# Side-chain substitutions in a minibinder designed against FliJ

An arginine sits at one edge of the chosen site on the flagellar protein FliJ from Gemmatimonas, beside a largely helical surface of leucine, valine and alanine bordered by polar residues. The binder is a helical protein of 77 residues. All binding outcomes here are judged from the interfaces of predicted structures, so neither the structures nor the outcomes are measurements.

Target sequence: MFRFRLQRILELREQHEQAKARELASARDAADRAAEARLSLQTLRSDSEAQLHAARGNGPRIGHLTQLGTVLTALDERLVVAGDAVKEADAEVRQAQELLEEAARDRRVLDRLKSRHADAWRSDEAQRDRTLMDEVALMQFARKQDQSAPRSADSTENVPPRDGSTR

Starting binder: SKENEKQEAAFAAAIAELEEKAKDNEEFRKYVQRLKRLLAFFIRERDNEYIYKALSKLLTSSIEWLKEKIKEAEAKA

Modelled complex:
Amino acid sequence: MFRFRLQRILELREQHEQAKARELASARDAADRAAEARLSLQTLRSDSEAQLHAARGNGPRIGHLTQLGTVLTALDERLVVAGDAVKEADAEVRQAQELLEEAARDRRVLDRLKSRHADAWRSDEAQRDRTLMDEVALMQFARKQDQSAPRSADSTENVPPRDGSTR
Amino acid sequence: SKENEKQEAAFAAAIAELEEKAKDNEEFRKYVQRLKRLLAFFIRERDNEYIYKALSKLLTSSIEWLKEKIKEAEAKA
């Protein structure tokens, strides 16, 4: 049975990668919310600007134009802040992406090492099986040679040779 | 505050009534959508008294303007 000596470290890197993936998902959600908030303010600013242009053509009350001006100024100020929030959120997405890519690379190094060690283990297992079969065949061949040979043996082989198998 | 909540609810109710009256007129429907966005910003700006008061006045005059325009359109029908 194959055992990877760095399995615990691989599991820690997998957990680290998963944590970075969750951080990326959270950063993307925040960027989406920032973009939606900015878009909402942009739409209202466009509405207010259109109302201002229509009001100039129709001669509305002076107070109405004053309030539109105040609202447009407030919206411009809020849009600067919202724009900065979008930029900051997008930067956090890019950073989270880089950290996830780094964590994924670190995990893949160990995955490849594990794969190489697993391949070597399987190759060693296959070689041991071939060596065992060769040893069995050599023992069966030696027994067959002993069965067919006259009783002569060299001086060192008065130590008994191995029994051969039946043919 | 409670006073702010009452004012916000009054604007929401007025806009809902205007929405029903405006449903068959595309330009009035567009104006109602503008009023809804303006109300959402008004609620958001509760803590900015200067802006909140400006938005209250703008909502009041814009609602009255649309009421007048709907009455004008109904009178021509």
């Amino acid at each position: 049975m194959f055992r990877f000596r760095l399995q615990r470290i691989l599991e820690l890197r997998e957990q680290h990668e998963q944590a970075k993936a969750r951080e990326l998902a959270s950063a993307r959600d925040a960027a989406d919310r920032a973009a939606e908030a900015r878009l909402s303010l942009q739409t209202l600013r466009s509405d207010s600007e259109a109302q201002l242009h229509a009001a100039r053509g129709n001669g509305p009350r002076i107070g109405h134009l004053t309030q539109l001006g105040t609202v447009l100024t407030a919206l411009d100020e809020r849009l600067v802040v919202a724009g900065d929030a979008v930029k900051e959120a997008d930067a956090e997405v890019r950073q989270a992406q880089e950290l996830l890519e780094e964590a994924a690379r670190d995990r893949r190094v160990l995955d490849r090492l594990k794969s190489r060690h697993a391949d070597a283990w399987r190759s060693d297992e296959a070689q041991r099986d071939r060596t065992l079969m060769d040893e069995v065949a050599l023992m069966q061949f030696a027994r067959k040679q002993d069965q067919s040979a006259p009783r002569s043996a060299d001086s060192t082989e008065n130590v008994p040779p191995r029994d051969g198998s039946t043919r | 505050s409670k006073e702010n909540e009452k004012q916000e609810a009054a604007f929401a109710a007025a806009i809902a009534e205007l929405e029903e009256k405006a449903k068959d007129n595309e330009e009035f429907r567009k104006y109602v959508q503008r009023l809804k966005r303006l109300l959402a910003f008004f609620i958001r700006e509760r803590d900015n008294e200067y802006i909140y008061k400006a938005l209250s006045k703008l909502l009041t005059s814009s609602i009255e303007w649309l009421k007048e325009k709907i009455k004008e359109a109904e009178a021509k029908a």

Each design is made from, and compared with, the running best, which is initially the starting binder.

## Helix 3 and the target's His64–Val71 face

The L58P variant looks like a worse binder than the running best in the prediction. Binder Leu58 lies against target Leu68 and Val71, whereas the proline variant cannot be placed reliably. Proline probably both disrupts the helix and removes a hydrophobic contact.

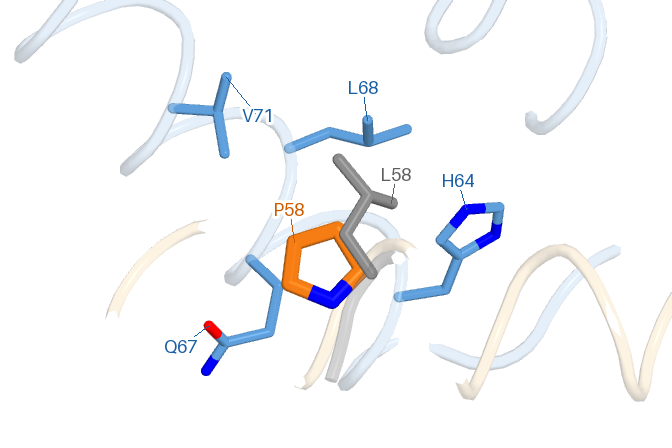
L58P beside target His64, Gln67, Leu68 and Val71, with the old side chain in gray, the new one in orange and target residues in blue. These views use one predicted model apiece and draw its polar contacts as dashes; the discussion ignores those that don't recur across predictions.

Our model suggests that E45A/A54E/L58I hinders recognition of the target. The binding mode becomes uncertain. Alanine cannot keep binder Glu45's salt bridge to target Arg78, glutamate adds charge beside target Thr70, and isoleucine reshapes the contact with target Leu68 and Val71. Any of these could be responsible.

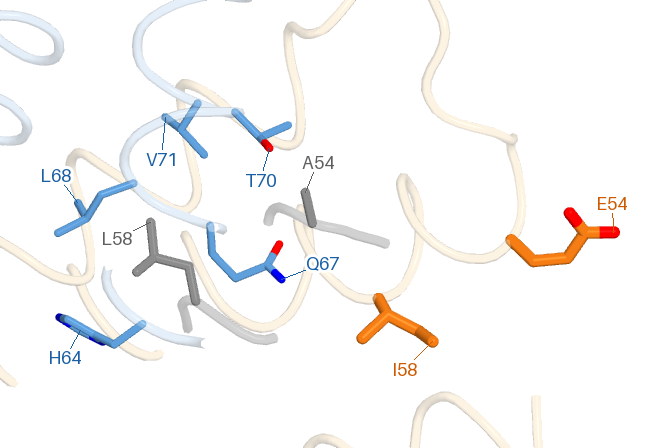
L58I and A54E, laid onto the earlier pose, with target His64, Gln67, Leu68, Thr70 and Val71.

For binding to the target, S61A is predicted to be inconsequential. Binder Ser61 hydrogen-bonds to target His64, and alanine simply rests against that residue, so the bond appears dispensable. Serine is retained.

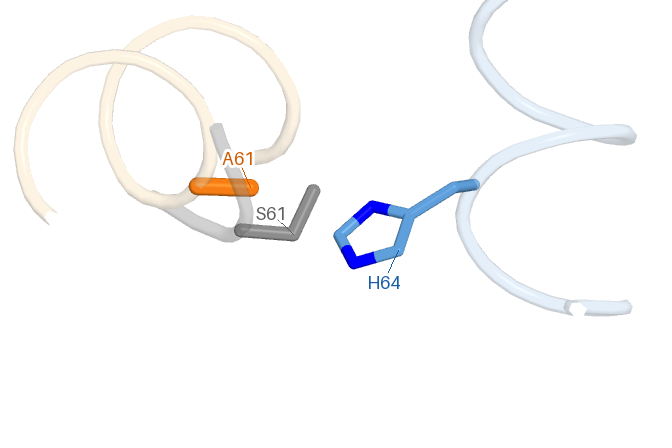
S61A beside target His64.

## The Asp47–Arg78 face and its polar border

In mutant R34K/R44Q/E45Y, predicted target binding is diminished. Binder Arg34 originally touches target Asp47, binder Arg44 grazes target Leu41, and binder Glu45 pairs with target Arg78. The variant has no dependable placement. Loss of the charge pair is a plausible cause, but is not isolated.

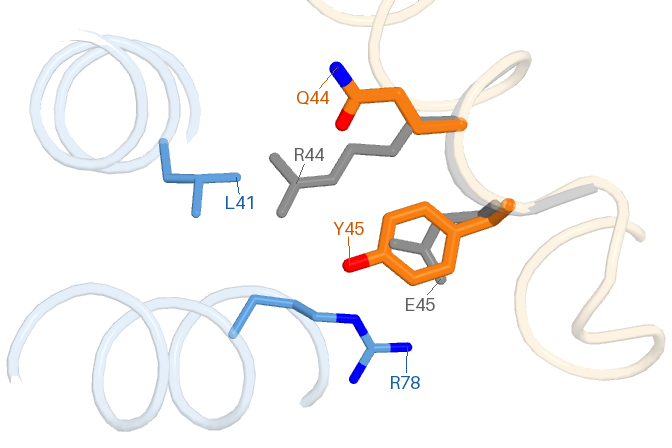
E45Y and R44Q, laid onto the earlier pose, with target Leu41 and Arg78.

The R37Y variant is modelled as a worse binder than the running best. Binder Arg37, on helix 2, lies along target Thr43 and Leu44 and forms a salt bridge with Asp47. With tyrosine the pose is uncertain, perhaps because a rigid, neutral ring replaces a flexible, charged chain.

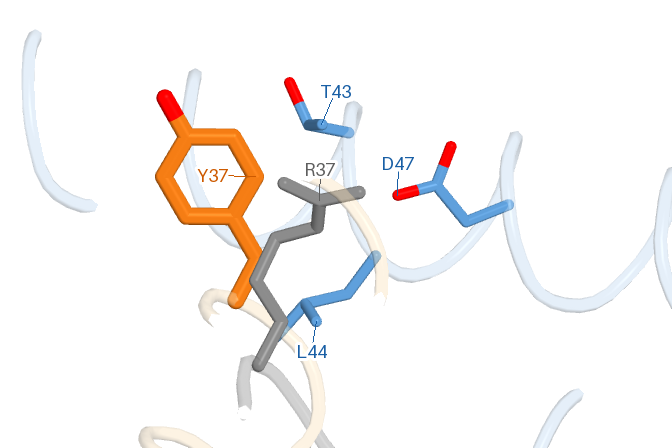
R37Y with target Thr43, Leu44 and Asp47.

Our model suggests that R37Y/R44Q/Y50W also impairs recognition. Besides repeating the previous substitution, it alters the binder's marginal contact with target Leu41 and enlarges the ring facing target Thr70. No reliable complex emerges, so the additions evidently do not rescue R37Y.

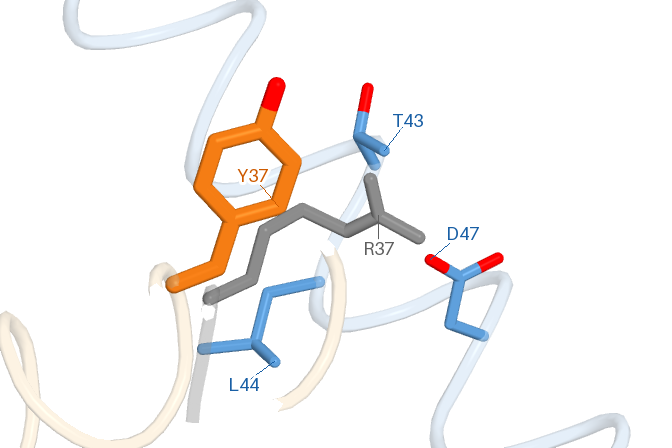
R37Y, from the triple variant, with target Thr43, Leu44 and Asp47.

For binding, F41Y is predicted to be harmful. Binder Phe41 nestles among target Leu41, Leu44, Leu75 and Arg78, while the tyrosine variant lacks a well-defined pose. The added hydroxyl may be too large or too polar for this leucine-lined patch.

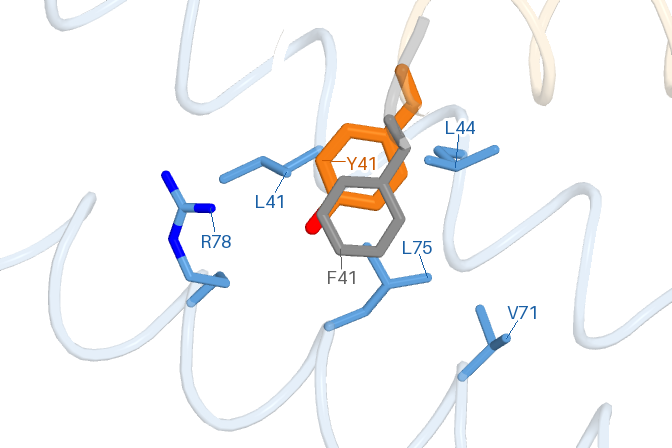
F41Y among target Leu41, Leu44, Val71, Leu75 and Arg78.

In mutant E45Q, computed binding is greatly diminished. Binder Glu45 lies against target Arg78 and forms a salt bridge with it; with glutamine, the binder cannot be positioned with confidence. Because glutamine is similar in size but neutral, the charge probably matters, consistent with the earlier combinations containing E45A and E45Y.

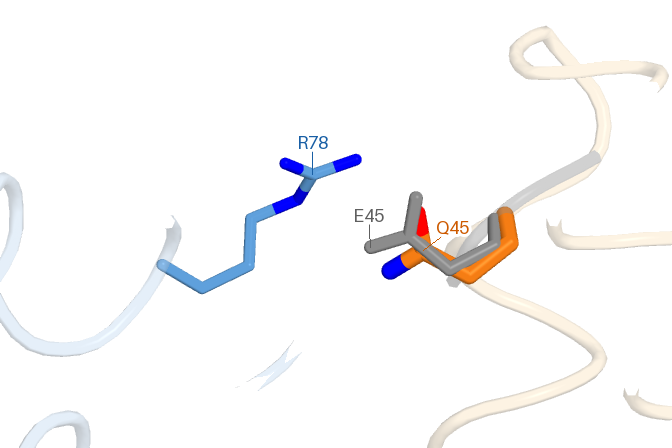
E45Q, laid onto the earlier pose, with target Arg78.

The K57F variant looks like a worse binder than the running best in the prediction. Binder Lys57 runs alongside target Gln67, and phenylalanine leaves the binding mode unresolved. This modest contact does not by itself explain the loss.

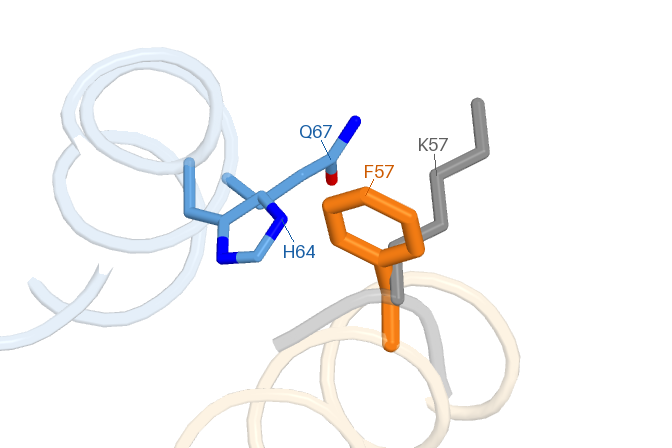
K57F near target His64 and Gln67.

Our model suggests that R37H/Y50Q/S62T hinders recognition. Histidine is a poor substitute for binder Arg37 in pairing with target Asp47, glutamine removes the ring beside target Thr70, and binder Ser62 only brushes target Gln51 and His64. The variant's placement is uncertain, and the three effects cannot be separated.

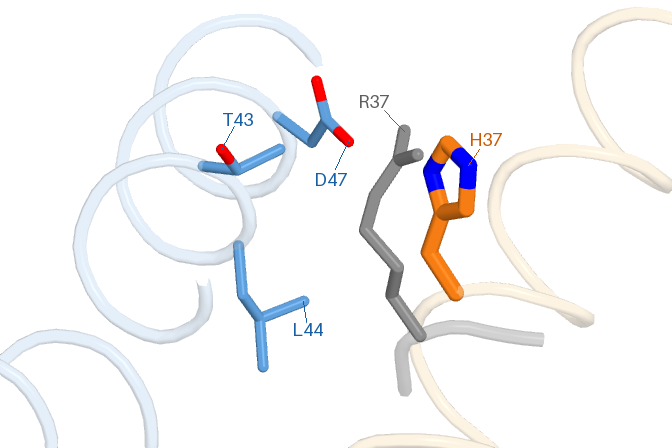
R37H with target Thr43, Leu44 and Asp47.

For binding, R44M is predicted to be beneficial. Binder Arg44 hardly reaches target Leu41, whereas methionine settles against both Leu41 and Arg78. A flexible, nonpolar chain probably suits the leucine and avoids placing like charges together. This design becomes the running best.

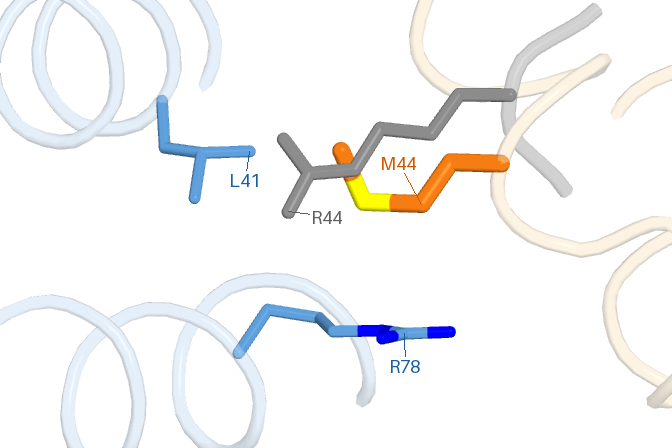
R44M with target Leu41 and Arg78.

In mutant R37G, predicted binding is diminished. The binder loses its salt bridge to target Asp47 and its contact with Thr43, keeping only a faint touch on Leu44. In this background the arginine's contacts seem useful, in line with R37Y.

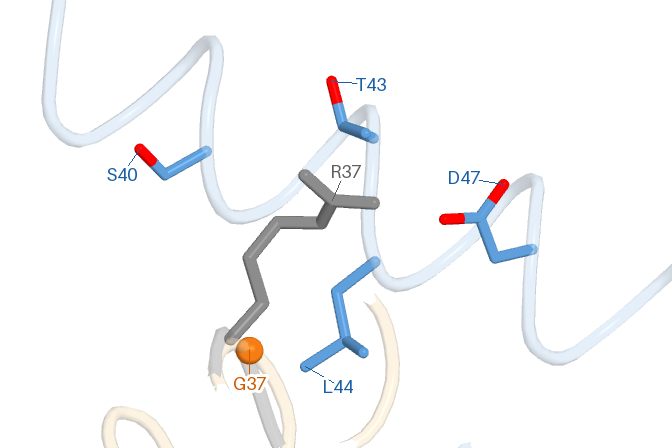
R37G with target Ser40, Thr43, Leu44 and Asp47.

## The rim around Thr70, Gln67 and Gln51

The E49P/Y50K/I51V variant is modelled as a worse binder than the running best, and it adopts a different pose. Binder position 50 leaves target Thr70 and only grazes target Asp29, while position 51 loses target Ala74. Position 49 has no stable contact either way, although proline there might disturb helix 3.

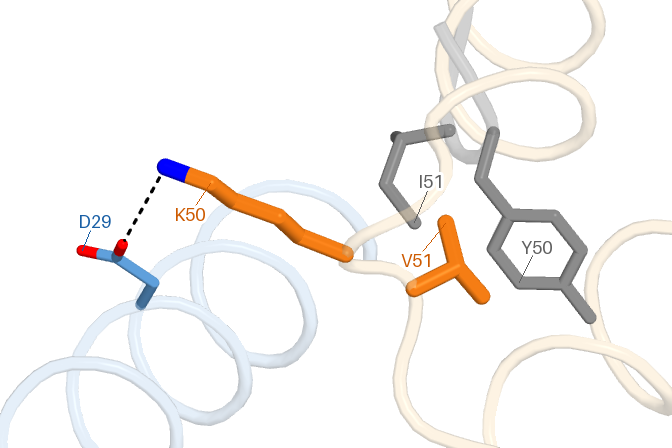
Y50K and I51V with target Asp29, the old binder being laid onto the new pose.

Our model suggests that Y50Q/A54T/K57E has little effect on recognition. Binder Gln50 loses contact with target Thr70, but binder Thr54 touches both Thr70 and Gln67, and binder Glu57 hydrogen-bonds to target Gln67. Gains and losses may cancel along this polar rim. The substitutions are not carried forward.

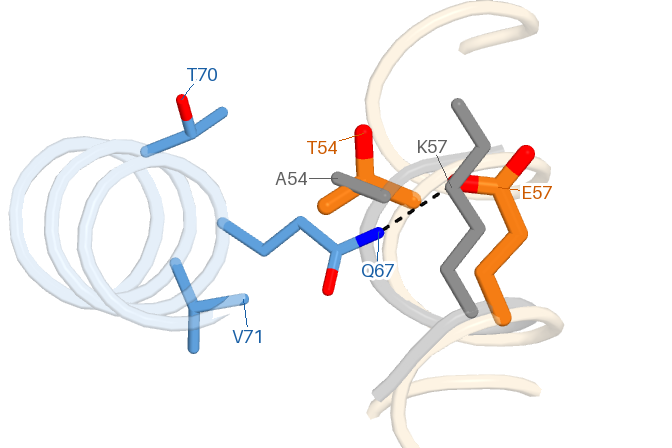
A54T and K57E with target Gln67, Thr70 and Val71.

For binding, R34Y is predicted to be beneficial. Binder Arg34 contacts target Asp47, whereas tyrosine spreads across Leu44, Asp47, Ser48 and Gln51 and hydrogen-bonds to Ser48. Binder Tyr31 also gains contact with target Gln51, although binder Met44 loses Arg78. A ring with a polar tip appears well matched to this mixed surface, and the design becomes the running best.

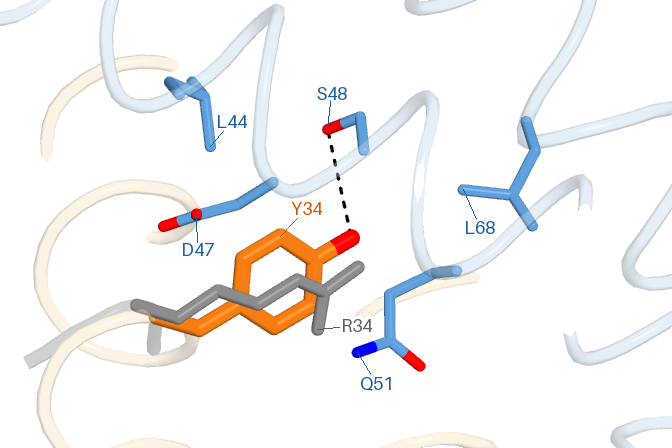
R34Y with target Leu44, Asp47, Ser48, Gln51 and Leu68.

In mutant K57Y, computed binding is preserved. Like lysine, the binder's tyrosine lies against target Gln67, while the hydrogen bond from binder Tyr34 to target Ser48 disappears. The contrast with K57F could reflect either the hydroxyl or the changed background. Lysine is retained.

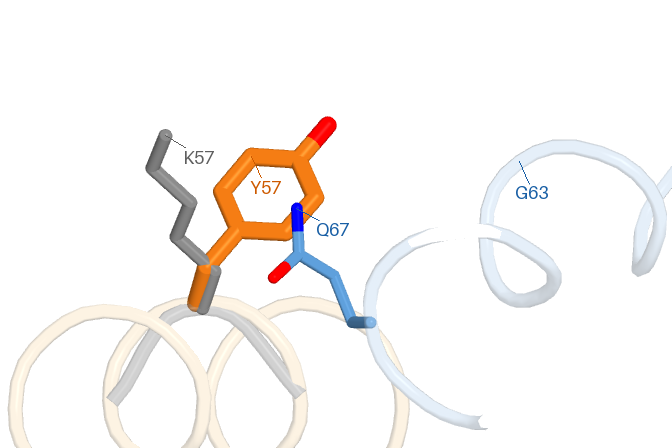
K57Y near target Gly63 and Gln67.

## Contacts at Leu44, Ala74 and Thr70

The K21R/R37G/I51V variant looks like a better binder than the running best in the prediction, and replaces it. Binder position 21, on helix 1, makes no lasting target contact before or after. Binder Val51 keeps the contact with target Ala74, while Gly37 again gives up the salt bridge to target Asp47 and only skims Leu44.

Elsewhere, binder Met44 regains target Arg78 and adds a backbone hydrogen bond to it, and binder Ser61 loses packing against target His64. R37G alone was unfavorable earlier, so Tyr34 or the accompanying substitutions may offset its cost. No single substitution can be credited.

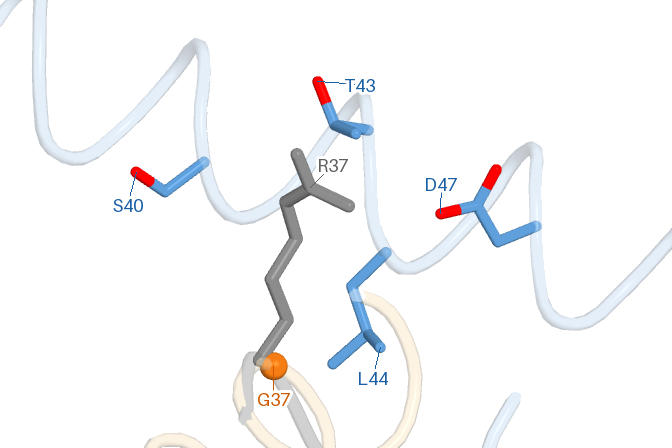
R37G, from the triple variant, with target Ser40, Thr43, Leu44 and Asp47.

Our model suggests that Y50K leaves recognition essentially unchanged. Lysine at binder position 50 contacts target Thr70 as tyrosine does, so a ring seems unnecessary. With Val51 also present here, this points tentatively to E49P in the earlier change of pose, although the backgrounds differ. Tyrosine is retained.

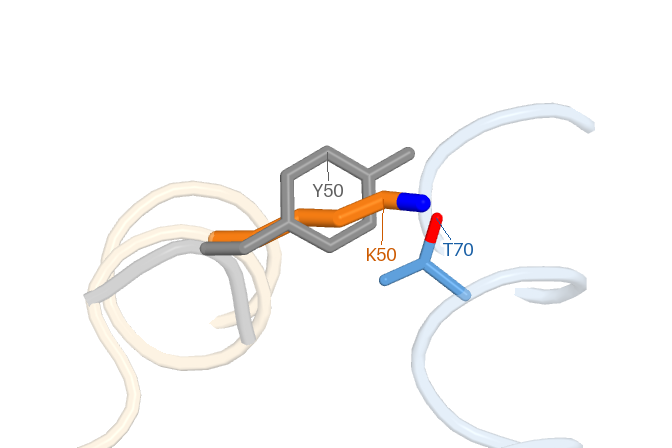
Y50K beside target Thr70.

## The interface as a whole

The best design overall carries K21R/R34Y/R37G/R44M/I51V. It is predicted to bind far better than the starting binder, and its interface is modelled with confidence.

Final binder: SKENEKQEAAFAAAIAELEERAKDNEEFRKYVQYLKGLLAFFIMERDNEYVYKALSKLLTSSIEWLKEKIKEAEAKA

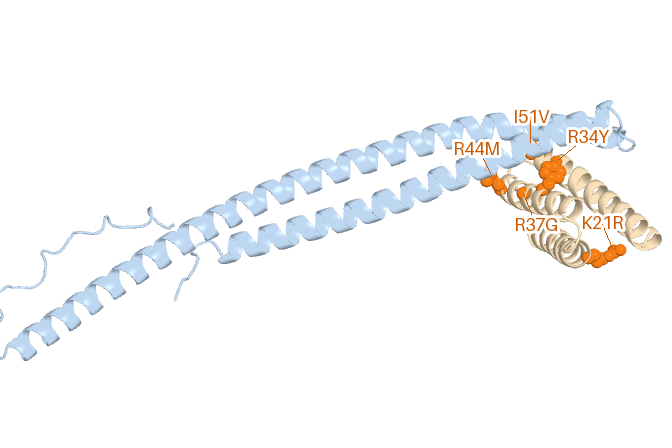
The final complex, with the target in pale blue, the binder in pale orange and side chains that differ from the start as orange spheres.

The predictions favor a nonpolar core flanked by matched polar groups. On binder helix 2, Phe41 covers the target's leucine patch, supported by Leu38. Position 45 favors a negative charge facing target Arg78, position 44 a flexible hydrophobic chain beside target Leu41, and position 34 a tyrosine spanning target Leu44 to Gln51.

On helix 3, aliphatic residues at binder positions 51, 55 and 58 meet target Ala74, Val71 and Leu68, respectively, and binder Trp65 rests against target Arg61. Binder positions 50, 54, 57 and 61 appear more tolerant, although Phe57 is disfavored in the starting background.

The predictions argue against neutralizing Glu45, adding a hydroxyl to Phe41 or placing proline within helix 3. Replacing binder Arg37 is unfavorable on its own and succeeds only in the combination containing Tyr34, Arg21 and Val51, so that position is best judged in context.